Minibinder variants against a cytochrome b5 domain

A histidine in a His-Pro-Gly-Gly loop, the motif that normally helps hold heme in cytochrome b5, marks this site on a cytochrome b5 heme-binding domain-containing protein from Ditrysia. The binder is a helical miniprotein of 67 residues. Every structure and every effect on binding here is computed, not measured.

Target: MTEAVRYSRAEVAEKTGRNAAPVWIIYKDSVYDVTKYVAEHPGGPELVTDEAGTDCTKVFHEAGHTADAYTILAKYKIGELHEEEKHYDANGKKKKIVAVKPDGQTRTCLNKVTCGLLG

Starting binder: ETMMERLLRRSPRVARIFRKLVRAAERGAPNEEIRRYYLQARDVILRNERLRPYDRGFKAYLFMMLL

Structure prediction before any mutation:
């Protein structure tokens, strides 16, 4: 039996570095403890703590990719979100969201970028 | 186009400071120097209402870049 430590988003939200709390972030449903890095970050601790307790997936992607974030973050990984709170599948693709659609399009989730094309 | 790409295109001044920051990081400059460039770029961003929405993305980008 392989056990991954699982966390809720609510638990992660408490880990903001305040009140001596550790600093955790979420990236693609994985949880990372970056507390040790806060003091060592060349740009200053607020670059790390401003994202503390949050899901950084969208902001990292929207800002632009300098490198593969999960490879960079791998040594800080402490677990994953509970399966029912995950937004991404095992391949790292955003899970399909069932939406009420008035346009009649049935097999394409057009309001996602590509909807995974053929799945 | 990423948020960072748009920021650098919209502000040549931020782009110049960012390049200095990157070069300083590549040569292993002291954290004080890297932080000075970061604060200089951030000052430009925060003083311009059109650039201000990029502040979070700029910080998030540097978070990952400087890991």
């Amino acid at each position: 039996m392989t056990e991954a430590v699982r966390y809720s988003r609510a638990e992660v939200a408490e880990k903001t570095g305040r009140n001596a709390a550790p600093v955790w972030i979420i990236y693609k449903d994985s949880v990372y403890d970056v507390t040790k890095y806060v003091a060592e970050h060349p740009g200053g601790p607020e670059l790390v703590t401003d994202e503390a307790g949050t899901d950084c997936t969208k902001v990292f992607h929207e800002a632009g990719h300098t490198a593969d974030a999960y490879t960079i973050l791998a040594k800080y990984k402490i677990g994953e979100l509970h399966e029912e709170e995950k937004h991404y599948d095992a391949n790292g693709k955003k899970k399909k969201i069932v939406a009420v659609k008035p346009d009649g399009q049935t097999r394409t989730c057009l309001n996602k970028v590509t909807c995974g094309l053929l799945g | 186009e990423t948020m960072m790409e748009r920021l650098l295109r919209r502000s040549p001044r931020v782009a110049r400071i960012f390049r200095k920051l990157v070069r300083a990081a590549e040569r292993g400059a002291p954290n004080e120097e890297i932080r000075r460039y970061y604060l200089q770029a951030r000052d430009v961003i925060l003083r311009n209402e059109r650039l201000r929405p990029y502040d979070r993305g700029f910080k998030a980008y540097l978070f990952m870049m400087l890991l």

At the start, binder helix 3 meets the target's P42, G43, E46 and L47. Helix 4 sets F63 and M64 into a hydrophobic patch around target F60, while its R56 and K59 pair with target E51 and D50. Mutations always refer to the binder.

The M3Y variant of this design is built as M3→Y + N31→D + R35→I + Y61→H and shows poorer predicted binding. No reliable pose emerges, and the start is retained. Isoleucine cannot reproduce R35's salt bridge to target E46, a plausible cost, though the mutations cannot be separated.

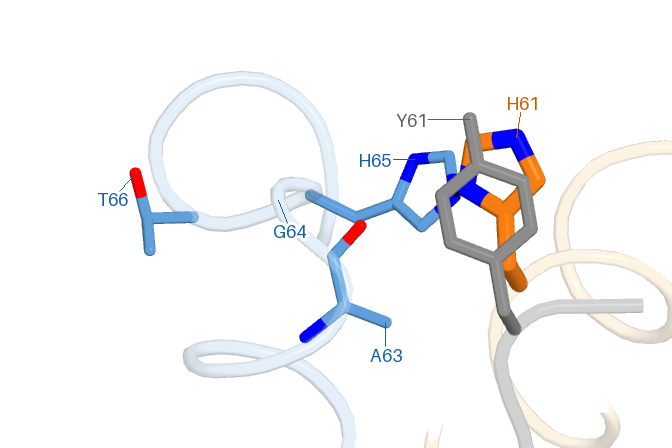
Y61→H near target A63, G64, H65 and T66, with the old side chain gray, the new one orange and target residues blue. Throughout, dashed lines are the polar contacts of just the one model drawn; some don't hold up in repeat predictions, and the text doesn't count them.

G57→Y is predicted to stabilize the complex. Glycine in helix 4 only grazed target V59 and A63, whereas tyrosine rests against both, reaches E62 and hydrogen-bonds to it. The ring probably fills unused space, and this becomes the best design so far.

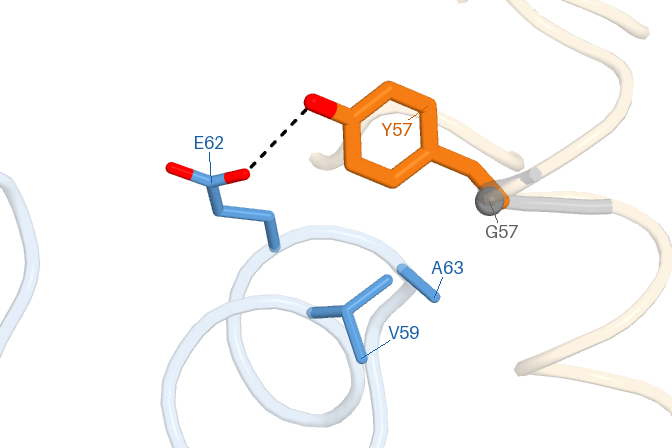
G57→Y with target V59, E62 and A63.

As far as modelled binding goes, N31→H is about neutral. Both side chains lean on target P42 from helix 3, and the ring finds no new partner. The mutation is set aside.

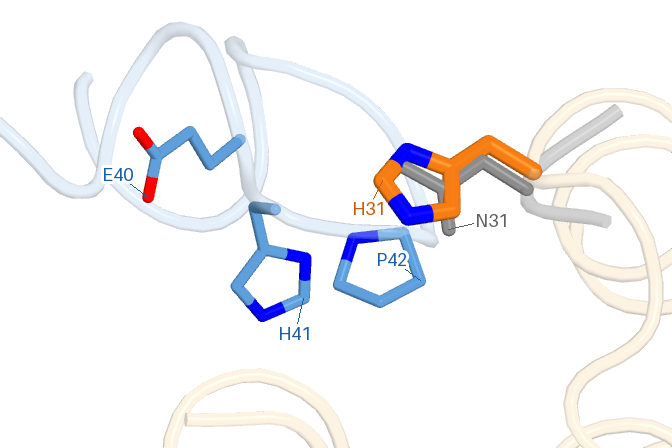
N31→H beside target E40, H41 and P42.

With M65→S, predicted engagement with the target likely remains steady, and methionine stays. Serine turns a glancing contact with target H65 into a hydrogen bond, which may be worth little where water competes for it.

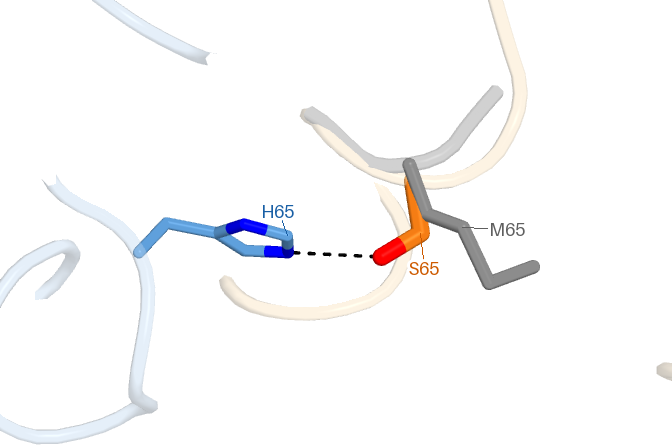
M65→S next to target H65.

Y61→H + M64→A is classed as enhancing predicted affinity, and both are carried forward. Binder H61 keeps target A63 but lets go of H65. Where M64 reached target F60, H65, A69, I72 and L73, alanine sits against V59 and F60, with a backbone hydrogen bond to H65. The pose shifts, bringing binder F63 to target C56 and binder L67 to F60, while M3 leaves target E62. Smaller side chains may let helix 4 seat better, but neither mutation is isolated.

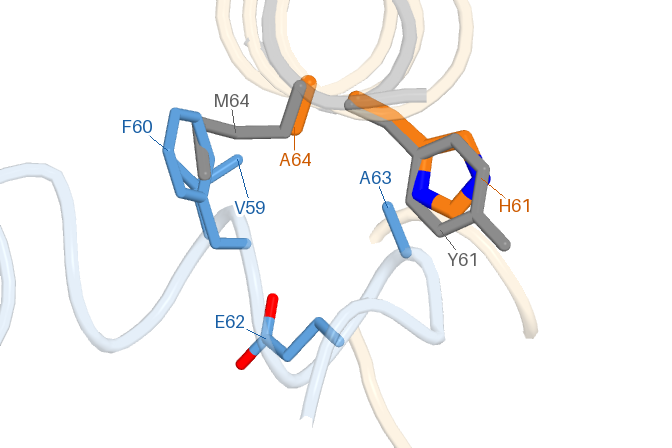
M64→A + Y61→H with target V59, F60, E62 and A63, the old binder laid onto the new pose.

If T2→V + K59→R + L62→Y + F63→Y is made, the binder is expected to bind far worse. The variant has no dependable pose and is dropped. Binder F63 was enclosed by target L47, V48, E51, C56 and F60, where an added hydroxyl could be hard to accommodate, although any of the mutations may contribute.

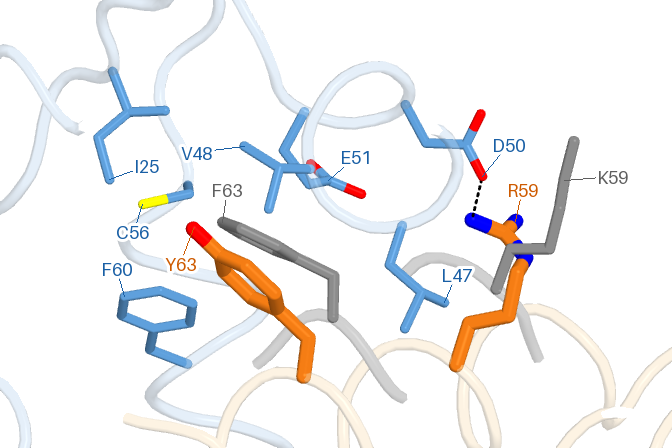
F63→Y and K59→R with target I25, L47, V48, D50, E51, C56 and F60.

The T2→H + K59→Y variant shows far poorer predicted binding and is discarded, again without a clear placement. Binder T2 touched target E62, while K59 lay along target L47 and formed a salt bridge with D50. Tyrosine lacks the charge for that bridge, a likely part of the loss.

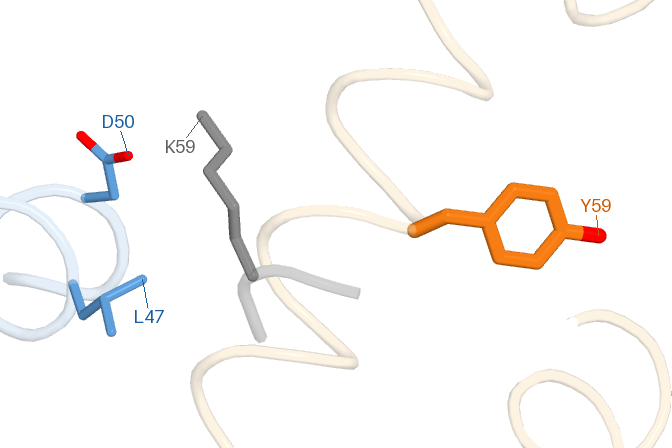
K59→Y by target L47 and D50, the variant laid onto the earlier design's pose.

R35→K + L62→A strongly destabilizes the modelled complex and is not kept. Arginine bonded to the backbone of target G43 and bridged to E46, but lysine merely brushes them. Binder Y38 also loses its hydrogen bond to E46, and K59 its contact with L47. Position 62 is marginal before and after, so suspicion falls on the loss of arginine's longer, branched set of hydrogen-bond donors.

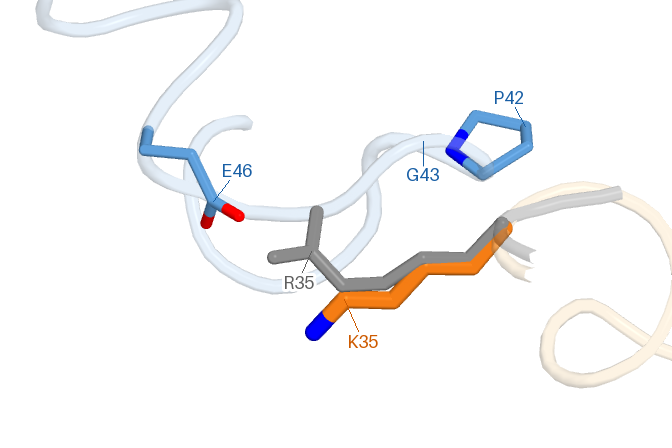
R35→K with target P42, G43 and E46, the old binder laid onto the new pose.

For predicted binding, K59→L is severely detrimental, and lysine stays. No convincing pose is found. Leucine could in principle cover target L47 but cannot pair with D50, so this lone mutation suggests that position 59 needs positive charge, as the tyrosine variant hinted.

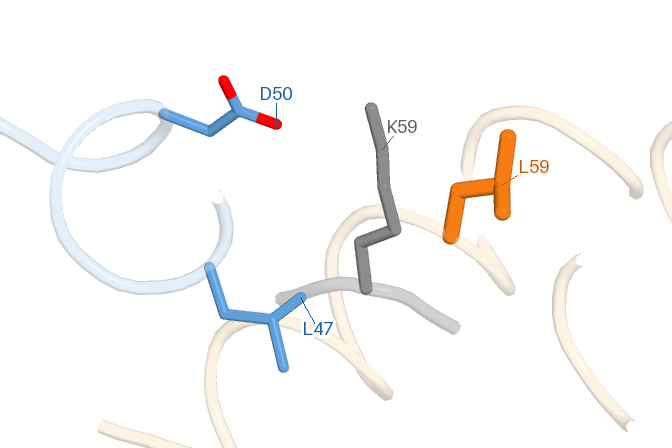
K59→L by target L47 and D50, the variant laid onto the earlier design's pose.

With H61→V + A64→Y, predicted engagement likely fades, and the pair is rejected. Valine keeps the contact with target A63. Tyrosine reaches target F60, H65 and A69 and bonds to the G64 backbone, but the pose shifts, pulling binder F63 off target C56 and binder L67 off F60. Those contacts arrived with Y61→H + M64→A, so bulk at 64 may prop the helix away.

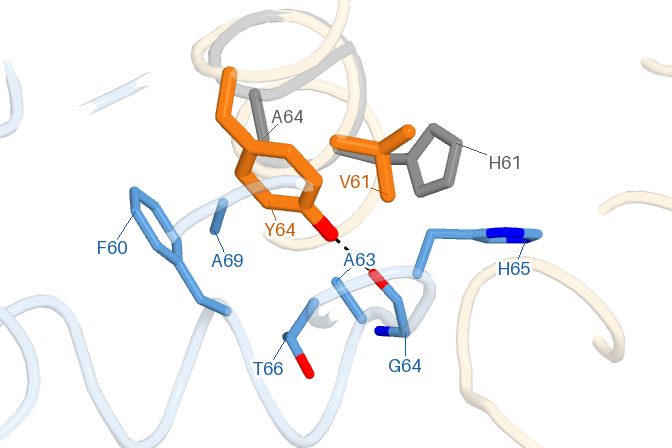
A64→Y + H61→V with target F60, A63, G64, H65, T66 and A69, the old binder laid onto the new pose.

I34→Q + R35→D + L62→R + L66→F is classed as reducing predicted affinity and goes no further. In a shifted pose, binder R62 gains target L47, but Q34 loses P42, and F66 moves from H41 and P42 to Y37. Aspartate at 35 gives up the bonds to target G43 and E46 and puts like charges near each other. The loosened hold on the histidine loop may explain the decline.

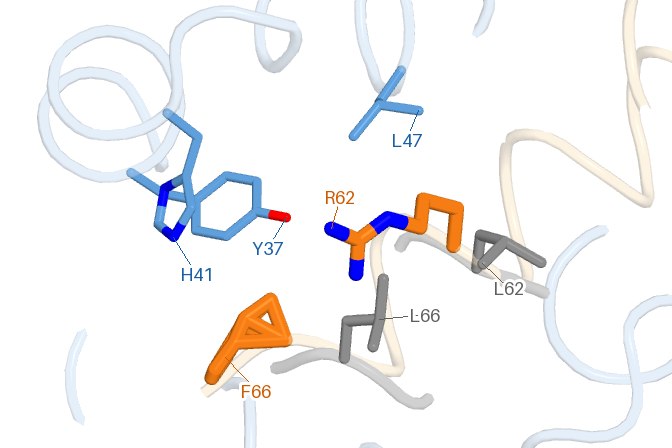
L66→F and L62→R with target Y37, H41 and L47, the old binder laid onto the new pose.

If N31→H + M65→L is made, the binder is expected to bind better, and both mutations join the best design so far. Histidine again rests on target P42, and leucine skims A63 and H65 as methionine did. The contacts do not explain the gain. N31→H was neutral in an earlier background, which points only tentatively to leucine.

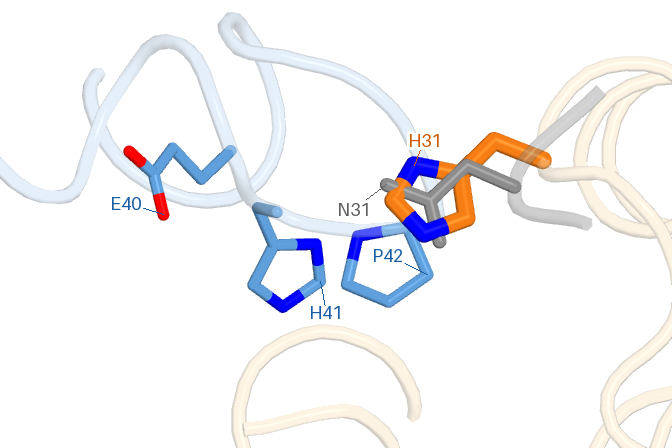
N31→H alongside target E40, H41 and P42.

The A60→D + L62→E variant shows far poorer predicted binding, lacks a credible pose and is abandoned. Binder A60 lay lightly against target E51 and V59, and L62 against H41 and L47. New carboxylates so near target E46, D50 and E51 are probably repelled.

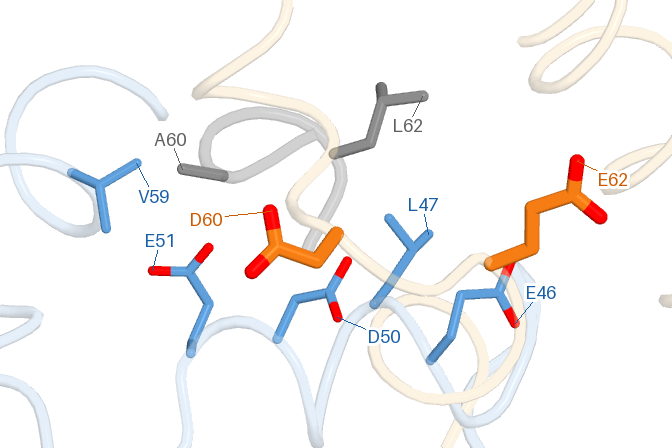
A60→D + L62→E with target E46, L47, D50, E51 and V59, the variant laid onto the earlier design's pose.

E1→Q + M3→I + R10→A + K59→R stabilizes the predicted complex, and all four are adopted. Positions 1, 3 and 10 have no lasting target contact before or after. Arginine preserves lysine's contacts with target L47 and D50. Binder R56 gains a salt bridge to E51 and a bond to the D50 backbone, and R35 settles against G43. K59→R is the likeliest contributor, though not isolated, and its earlier appearance in a poor variant may have been spoiled by its companions.

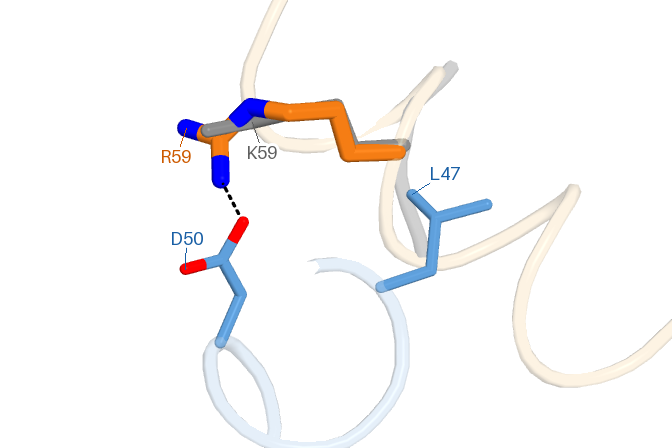
K59→R with target L47 and D50.

In the model, L67→I is roughly neutral for binding, so leucine remains. At the binder's C-terminus, isoleucine keeps target Y37 and F60 but misses L73, suggesting some latitude in hydrophobic shape.

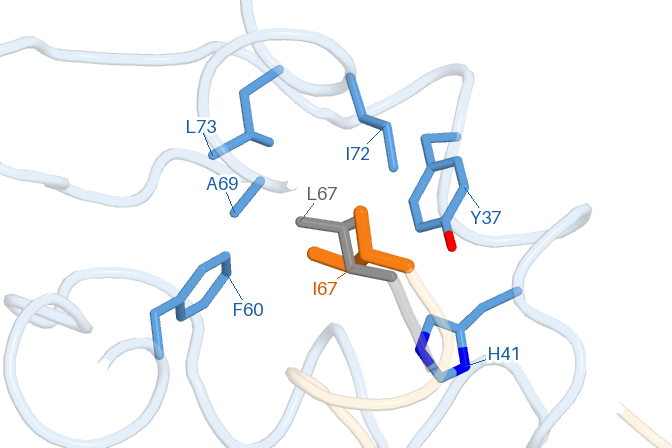
L67→I among target Y37, H41, F60, A69, I72 and L73.

With L67→K, predicted engagement likely weakens, and the mutation is left out. Lysine forms a salt bridge with target D68 and touches I72, but leaves Y37, F60 and L73. The pose shifts, costing binder I34 its contact with P42, and R35 and R56 their bonds to the target backbone. The new ion pair apparently cannot repay these losses.

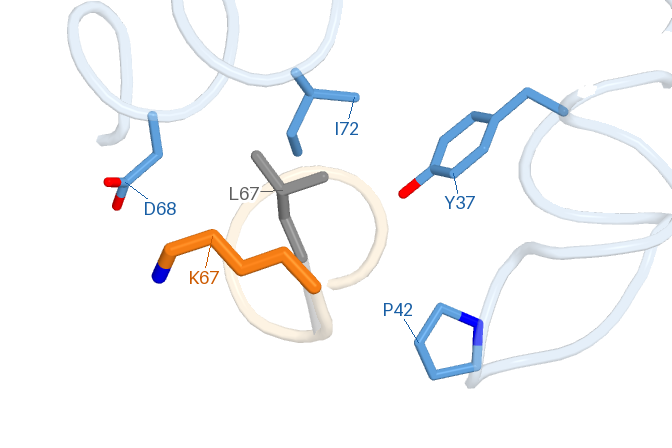
L67→K with target Y37, P42, D68 and I72, the old binder laid onto the new pose.

The best design overall carries E1→Q + M3→I + R10→A + N31→H + G57→Y + K59→R + Y61→H + M64→A + M65→L. It has a confidently modelled interface and far better predicted binding than the start.

Final binder: QTIMERLLRASPRVARIFRKLVRAAERGAPHEEIRRYYLQARDVILRNERLRPYDRYFRAHLFALLL

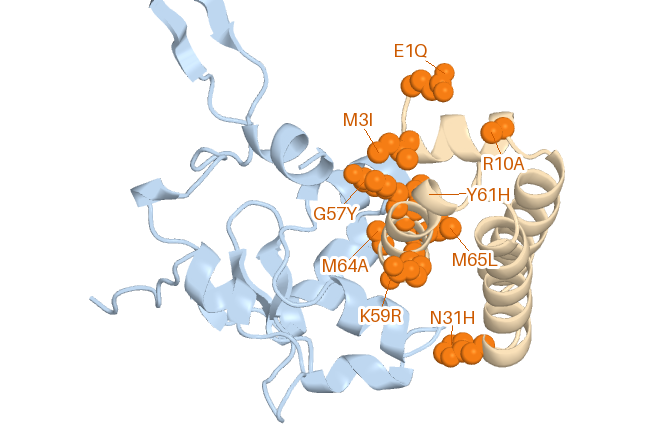
The final complex, with the target pale blue, the binder pale orange and side chains that differ from the start as orange spheres.

The predictions favor a hydrophobic center flanked by positive charge. In the binder, F63 fills the pocket of target L47, V48, C56 and F60, and leucine or isoleucine at 67 covers Y37 and F60. Arginine at 35 and 56, with arginine or lysine at 59, answers target E46, E51 and D50. Binder H31, I34 and L66 surround target P42. Tyrosine is favored over glycine at 57, and alanine at 64 in company with H61. The predictions argue against an uncharged residue at 59 or lysine at 67 and, from combined mutations only, against replacing R35, restoring bulk at 64 or adding acids at 60 and 62.